# Redesigning a minibinder against a superoxide dismutase

The target was superoxide dismutase from Candidatus Uhrbacteria.

Target sequence: MFSLPSLPFDSNALKEFLSKETFDYHHGKHHAGYVATLNAMIENTPWAEKTLEKIIEGTRGNTPSIFHPAAQHFNHAFFWNCLSSETQSIPESLQKRLSASFKSENEFTRIFTDTALALFGSGWIWLVQNPDTTLGILSTTNAETPVATSQKPLLTLDLWEHAYYIDYRNDRARFVENFWNHINWNYVTSLLS

Starting binder sequence: MTEEERRRRRRRKRRLLKIVIEEVEEDLQYLREHGGDGENNEQVEKVKQAIRDLREVYEELAD

Structure prediction before any mutation:
């Protein structure tokens, strides 16, 4: 059975990006709701004994009532770890990988931003590591996730309106712009292999 | 597990699943209100399919 993880920062710590009220709903209601739904759906099934990644892998494309809350639980938990209350510079090792895959750090930022703003409807934007160790950018719709695929998630941003509407209303562009100053680049770098 | 307990768990599952369905339905409503010339038709169809799949399970949980 799964639990709602604590935020890795005080819910007041990112006021210039996302308010405490946004976290109260996004973490305290939305994420908590996915965890509650996941636990209810797997109760008294073999899935109750599996890791979250195994559940996502085994239910993708065949068991949406389990896949959806399982994937959203992973996506939200991962997203919180991607956030930082302190501005971080991108470590040199990650800078080199970004430049190798996207020509430059600036080009990476442009592609990530453009892809995030081009996503129509609800979903997620991702930085991933490919099997050949190159880095890639992709967006996923609704609950979809790169978890249990050939791609390894490194960074995500929640593009569901519940992620930003309290603070930004329909201004996704400003939400994405402010995101750049609040990324836990050390966490992202720790995931590189 | 008793039949009463089994029914109670099914009702709880159904209630929780409905919240998930409503979130995805809100996404579909947004897409319909702001959908363009059809460049987003594939995304709309994916969301519609997700709703159908979730609703099938929702109906299976009915008493």
């Amino acid at each position: 059975m799964f639990s709602l993880p604590s935020l890795p920062f005080d819910s007041n710590a990112l006021k210039e990006f996302l308010s405490k009220e946004t976290f109260d709903y996004h973490h305290g209601k939305h994420h908590a709701g996915y965890v509650a739904t996941l636990n209810a759906m797997i109760e008294n099934t073999p899935w109750a004994e599996k890791t979250l990644e195994k559940i996502i892998e085994g239910t993708r494309g065949n068991t949406p009532s389990i896949f959806h809350p399982a994937a959203q639980h992973f996506n939200h938990a991962f997203f919180w770890n991607c956030l930082s209350s302190e501005t971080q510079s991108i470590p040199e090792s990650l800078q080199k990988r970004l430049s190798a895959s996207f020509k430059s750090e600036n080009e990476f930022t442009r592609i990530f931003t453009d892809t995030a703003l081009a996503l129509f409807g609800s979903g997620w934007i991702w930085l991933v590591q490919n099997p050949d160790t190159t880095l890639g950018i992709l967006s996923t719709t609704n609950a979809e996730t790169p978890v249990a695929t050939s791609q390894k998630p490194l960074l995500t941003l929640d593009l569901w309106e519940h992620a930003y509407y309290i603070d930004y209303r329909n201004d996704r562009a400003r939400f994405v712009e402010n995101f750049w100053n609040h990324i836990n680049w050390n966490y992202v770098t720790s995931l590189l292999s | 597990m008793t039949e009463e307990e089994r029914r109670r768990r099914r009702r709880r599952k159904r209630r929780l699943l409905k919240i998930v369905i409503e979130e995805v339905e809100e996404d579909l409503q947004y897409l319909r209100e702001h959908g363009g010339d059809g460049e987003n038709n594939e995304q709309v169809e994916k969301v519609k399919q997700a709703i159908r799949d979730l609703r099938e399970v929702y109906e299976e949980l009915a008493d």

All structures and binding outcomes described here were predicted by computation, not measured.

## Helix 1 and the target's Phe120 loop

With I19Y swapped in, the binder was predicted to bind about as well as the starting sequence, which remained the working design. Ile19, in helix 1, had no steady contact with the target. Tyrosine added a hydrogen bond to target His30, but binder Arg9 stopped packing against target Glu43.

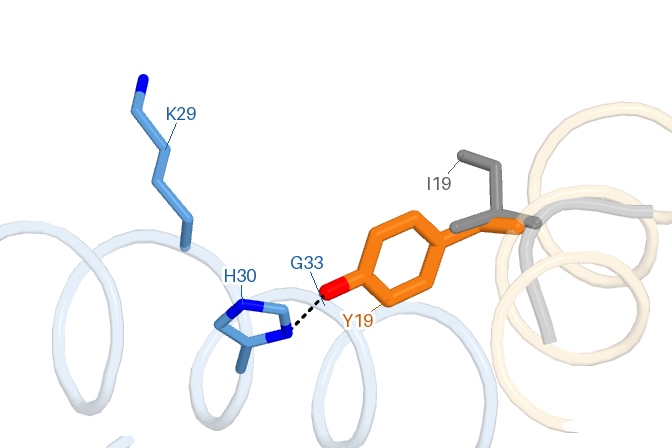
I19Y, with the old side chain in gray, the new one in orange, and target Lys29, His30 and Gly33 in blue. In every panel, a dashed line is a polar contact in that particular model; the text goes by what most predictions agree on, which may be fewer bonds.

The binder carrying N40H outperformed the working design in predicted binding and took its place. Both asparagine and histidine at this loop position rested against target Phe120. The flat histidine ring may have suited that aromatic neighbor better than a small amide did.

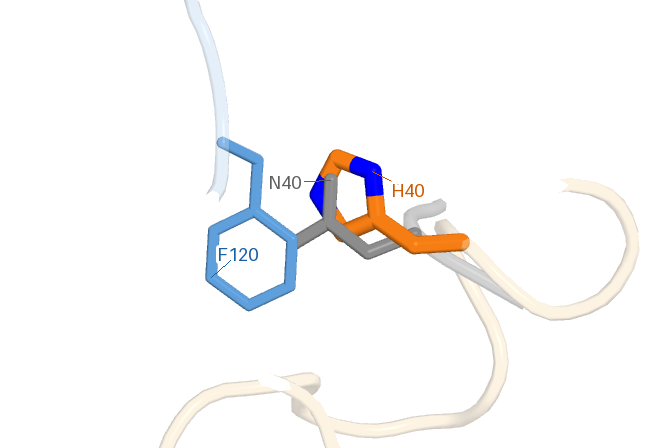
N40H beside target Phe120.

For the L31V design, predicted affinity fell, so Leu31 stayed. Either side chain reached target Phe120 from helix 1. Valine is shorter and less favorable in a helix, so it may have covered the ring less well or weakened the local fold.

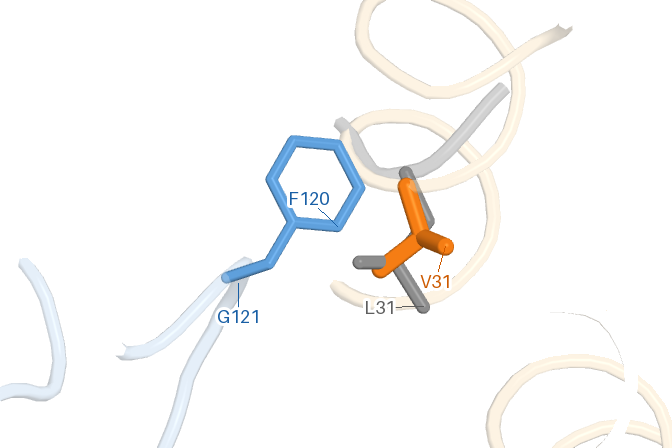
L31V near target Phe120 and Gly121.

Swapping in M1L, D27S, H34V and H40Y gave a far weaker predicted binder, and none was kept. Beforehand, binder Asp27 had hydrogen-bonded to target Ser122 and Asn142, binder His34 and His40 had lain against target Phe120, and binder Met1 had grazed target Asn44. The new design could not be placed reliably on the target. Losing the aspartate's bonds was a plausible cause, though no change was isolated.

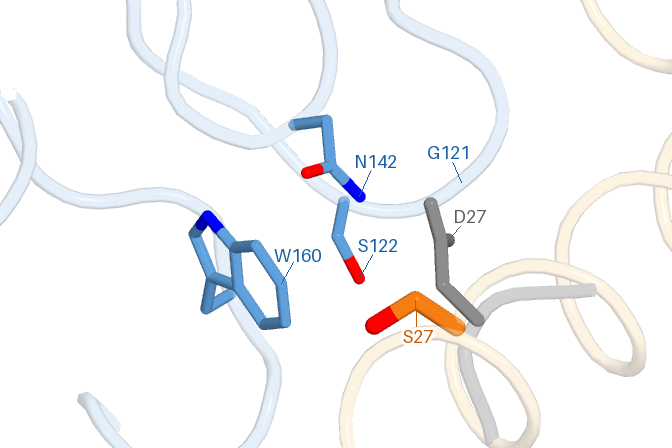
D27S, laid onto the earlier pose, with target Gly121, Ser122, Asn142 and Trp160.

## The two helices against the target's helical surface

A design carrying I19Y, A50I and L54F bettered the working design in modelled binding, and all three changes went forward. In helix 2, Phe54 kept the leucine's contacts with target Pro64 and Ser65 and also reached His68. Binder Tyr19 only brushed target Lys29 and His30, position 50 still had no steady contact, and binder Leu17 left target Ser65. The gain could not be assigned to any one change.

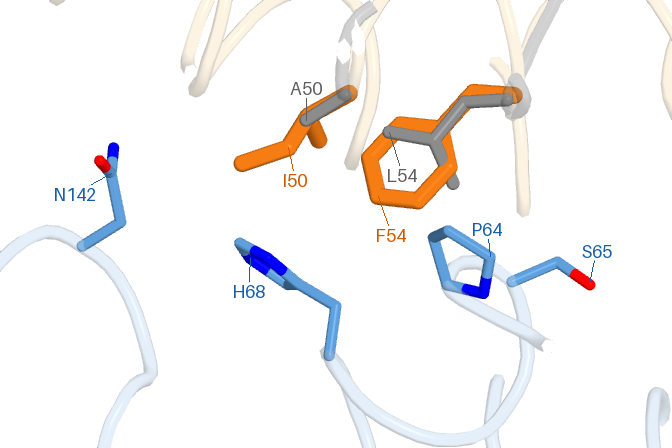
L54F and A50I with target Pro64, Ser65, His68 and Asn142.

With R9D, K13R and V24L, all in helix 1, computed affinity fell steeply, and the set was discarded. Asp9 lost the arginine's salt bridge to target Glu43. Arg13 paired with that glutamate instead, giving up the lysine's packing against target Ala40 and Met41. Position 24 still only skimmed target His68. The binder shifted, and its Leu16 and Val20 came off target Thr37, suggesting that a relocated salt bridge could not replace the original packing.

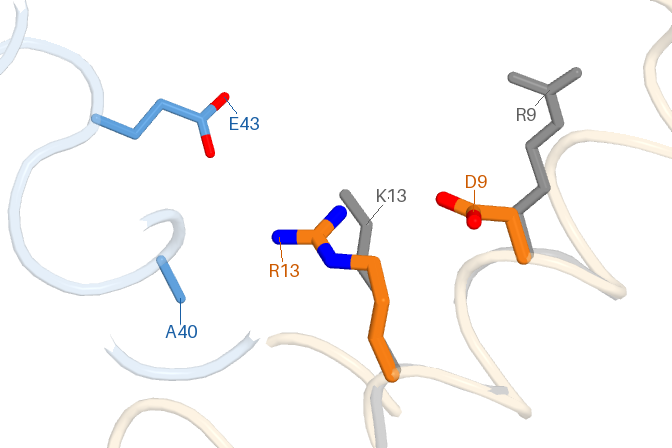
K13R and R9D near target Ala40 and Glu43, with the old binder laid onto the new pose.

## Around target Ser122

Once D27E was swapped in, the binder was expected to bind much like the working design, which kept Asp27. The longer glutamate preserved the hydrogen bonds from helix 1 to the backbone and side chain of target Ser122. It lost the bond to target Asn142, apparently at little net cost.

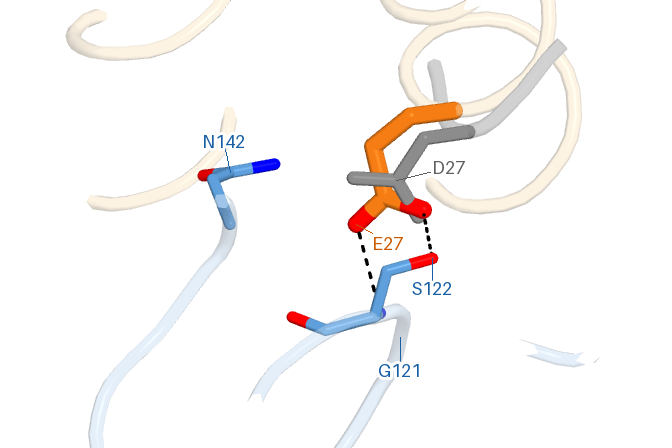
D27E beside target Gly121, Ser122 and Asn142.

The binder carrying D27F, H34N, K48E and F54L fell far short of the working design in predicted binding and was dropped. No dependable bound structure emerged. Previously, binder His34 had met target Phe120, binder Phe54 had covered the target's Pro64 patch, and binder Lys48 had lacked a steady partner. Phenylalanine's side chain cannot reproduce the hydrogen bonds of Asp27, making D27F a likely but unproven cause.

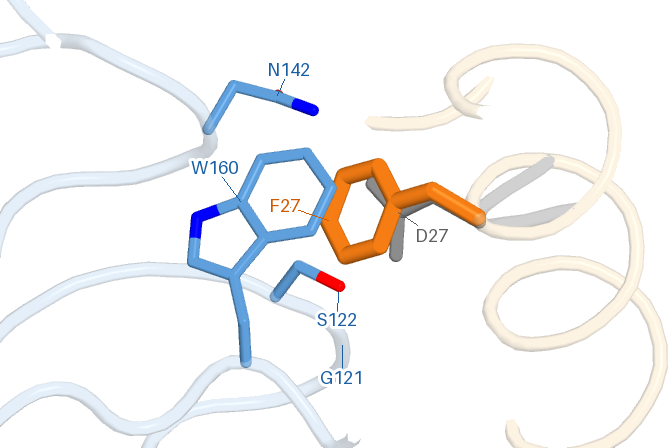
D27F, laid onto the earlier pose, with target Gly121, Ser122, Asn142 and Trp160.

For L17I, Y19L and D27L, predicted affinity dropped sharply, leaving the working design unchanged. Leu27 lay against target Ser122 and Trp160 but made none of the aspartate's hydrogen bonds. Ile17 settled against target Met41, Leu19 lost the tyrosine's faint contacts, and binder Leu16, Val20 and Phe54 each lost some packing. Covering polar target groups without satisfying them may have outweighed the contacts gained.

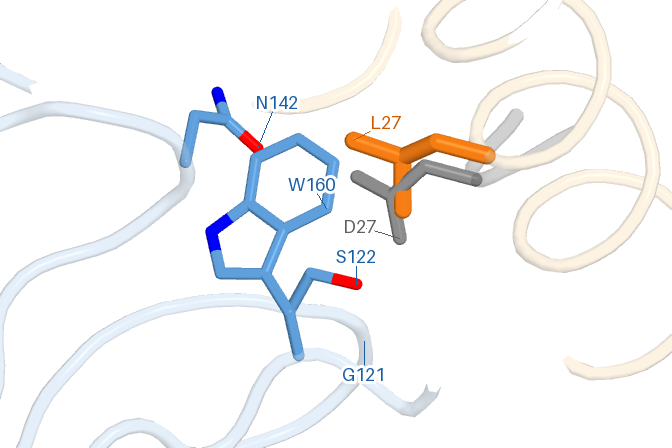
D27L among target Gly121, Ser122, Asn142 and Trp160.

Introducing Y19Q, L31M and H40F left modelled binding about the same, and the changes were not adopted. Met31 and Phe40 touched target Phe120 as their predecessors had, suggesting some freedom around that ring, while Gln19 found no steady partner. Elsewhere, new packing by binder Leu17 and Ile50 may have offset losses that included hydrogen bonds from binder Asp27 and Gln43.

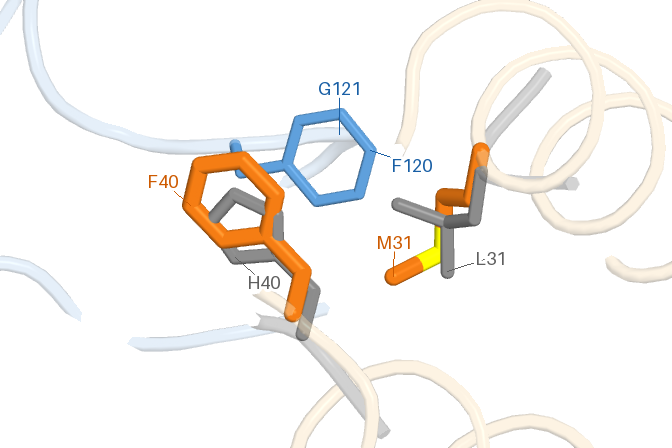
L31M and H40F beside target Phe120 and Gly121.

## The center of the interface and its flanks

The binder carrying E23R roughly matched the working design in predicted binding, so Glu23 remained. From the middle of helix 1, the glutamate had hydrogen-bonded to target His30, Tyr34 and His162 and leaned on Tyr34 and Trp160. Arginine made only glancing contacts, but binder Leu16, Tyr19 and Val20 gained interactions that may have compensated.

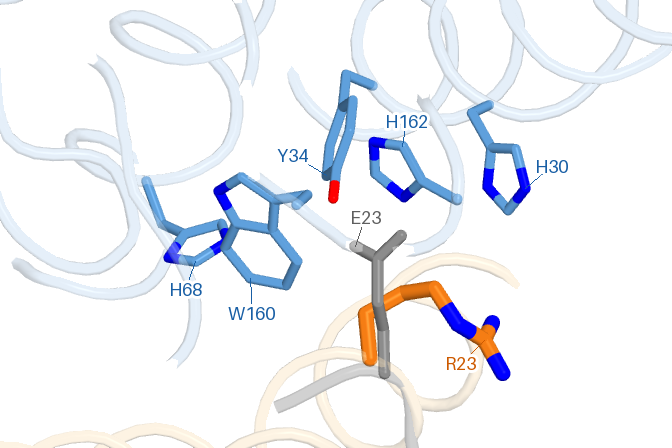
E23R with target His30, Tyr34, His68, Trp160 and His162.

For the design with V24Q and F54L, computed affinity rose, and both changes were kept. Where Val24 had only grazed target His68, glutamine hydrogen-bonded to target Asn142. Restored Leu54 held target Pro64 and Ser65 but no longer reached His68, and binder Leu17 regained target Ser65. The new polar bond may have helped, although neither change was tested alone.

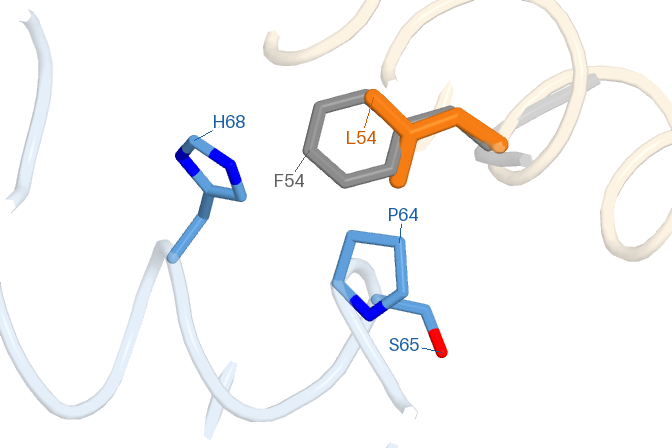
F54L near target Pro64, Ser65 and His68.

Swapping Q43I and V57F into helix 2 produced a weaker predicted binder, which was set aside. Ile43 touched target Thr141 but lost the glutamine's hydrogen bond to the backbone of target Phe120. Phe57 met target Ser65 just as valine had. Either the missing bond or the added bulk could have been responsible.

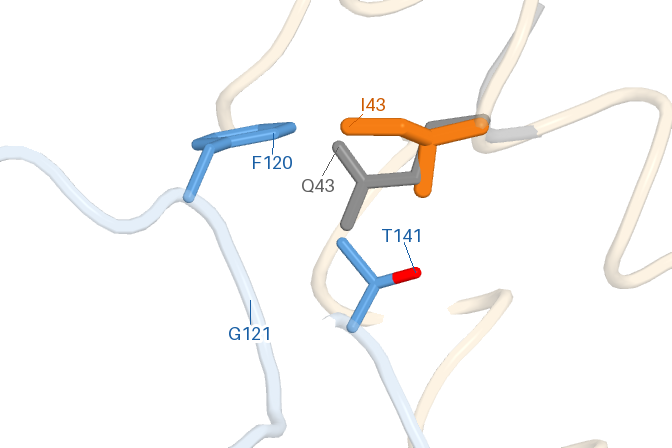
Q43I beside target Phe120, Gly121 and Thr141.

A binder carrying only K13G performed far below the working design in modelled binding, and Lys13 stayed. The lysine had lain across target Ala40 and Met41, which glycine scarcely reached. Its long hydrocarbon stem probably supplied useful nonpolar packing, and flexible glycine may also have destabilized helix 1.

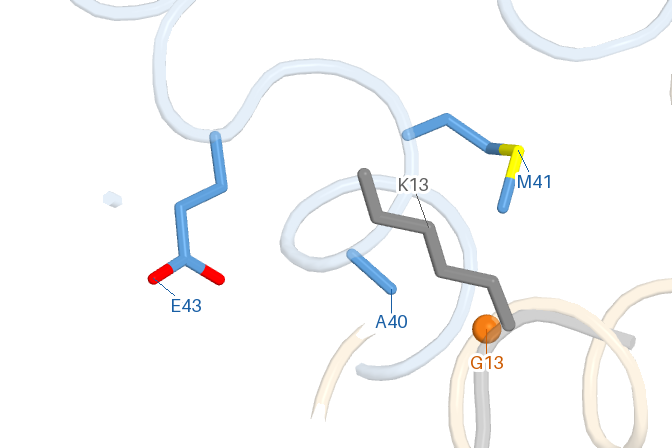
K13G with target Ala40, Met41 and Glu43.

For V57M, predicted affinity declined, so valine was retained. Both residues contacted target Ser65, but contacts elsewhere rearranged: binder Asp27 gained packing, while binder Tyr30 left target Phe120 and binder Asp53 left target Pro64. A larger residue here may have disturbed the fit, consistent with the earlier design containing Phe57.

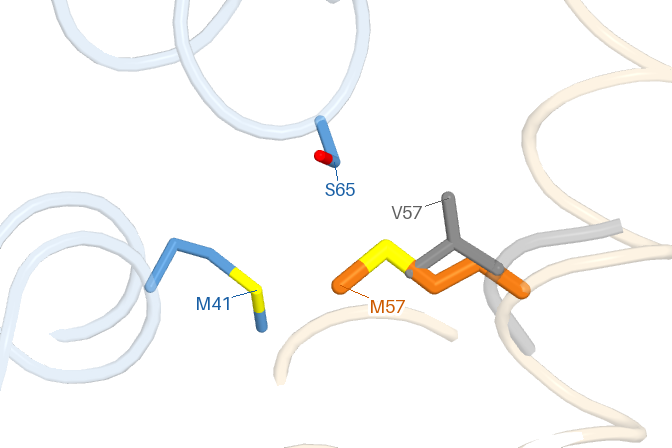
V57M near target Met41 and Ser65.

## The polar contacts of helix 1

With D27E, H34N, K46E and Q49E swapped in, the binder was predicted to bind more strongly and became the working design. Glu27 kept the hydrogen bonds to target Ser122 and added packing there, but lost the bond to target Asn142. Asn34, like histidine, rested on target Phe120. Positions 46 and 49 in helix 2 had no steady target contact before or after. D27E alone had been neutral in an earlier design, and the contacts did not clearly explain this gain.

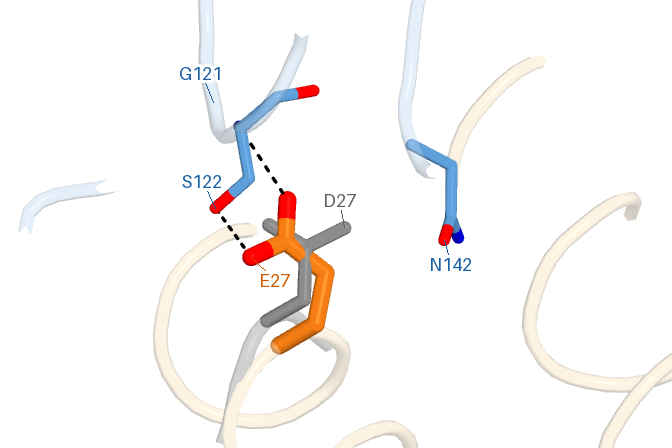
D27E with target Gly121, Ser122 and Asn142.

The binder carrying E23D trailed the working design in predicted binding and was not kept. Aspartate retained the hydrogen bond to target Tyr34 but lost the bond to target His68 and the packing against target Tyr34 and Trp160. Because the long, oppositely charged arginine had been tolerated, reach seemed to matter more here than charge.

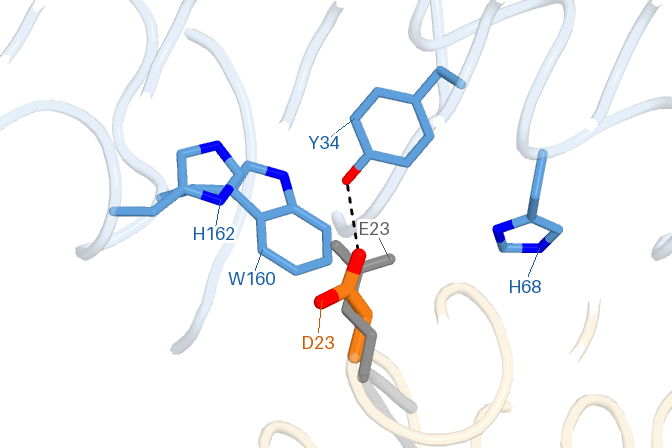
E23D among target Tyr34, His68, Trp160 and His162.

For L16Q, Q24N, E27H and H40L, expected affinity fell far below that of the working design, and the set was rejected. Gln16 lost the leucine's packing against target Ala36 and Thr37, and the shorter Asn24 missed target Asn142. His27 touched target Trp160 in place of bonding to Ser122, while Leu40 still met target Phe120 and added Gly121. The binder moved on the target, plausibly because several anchors went at once.

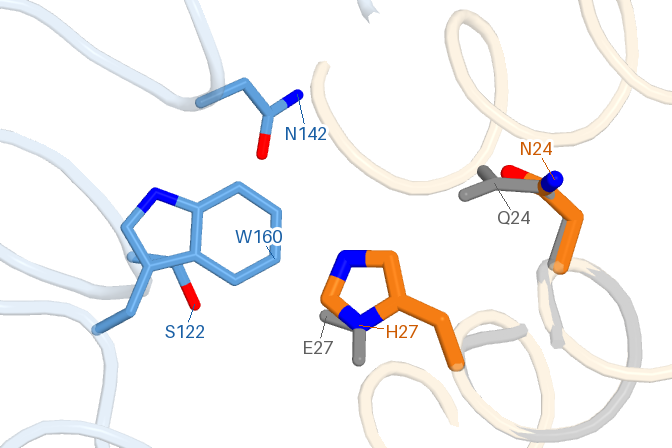
E27H and Q24N with target Ser122, Asn142 and Trp160, the old binder laid onto the new pose.

## The whole interface

The best design carried I19Y, V24Q, D27E, H34N, N40H, K46E, Q49E and A50I. It was predicted to bind far better than the starting binder, with a confidently modelled interface.

Final binder sequence: MTEEERRRRRRRKRRLLKYVIEEQEEELQYLRENGGDGEHNEQVEEVKEIIRDLREVYEELAD

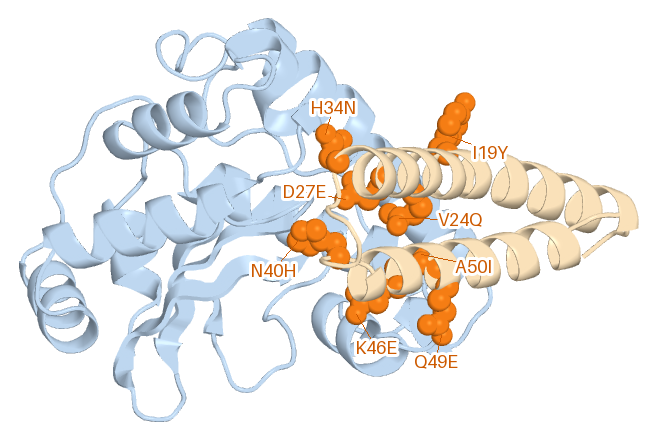
The final complex, with the target in pale blue, the binder in pale orange and the side chains that differ from the start as orange spheres.

The predictions favored a helix 1 with both packing and polar anchors. Binder Lys13 lay across target Ala40 and Met41, flanked by binder Arg9 pairing with target Glu43 and binder Leu16 covering target Ala36 and Thr37. Farther along, they favored a long polar residue at binder position 23, glutamine at 24 to reach target Asn142, and aspartate or glutamate at 27 to bond with target Ser122.

Around target Phe120, the preferred binder residues were Tyr30, Leu31 and His40 for packing, with Gln43 bonding to the target backbone. Against target Pro64 and Ser65, the modestly sized binder residues Leu54 and Val57 sufficed.

The predictions disfavored glycine at binder position 13, shorter side chains at 23 or 31, and extra bulk at 57. Every design lacking an acid at 27 was predicted to bind far worse, although each also carried other changes.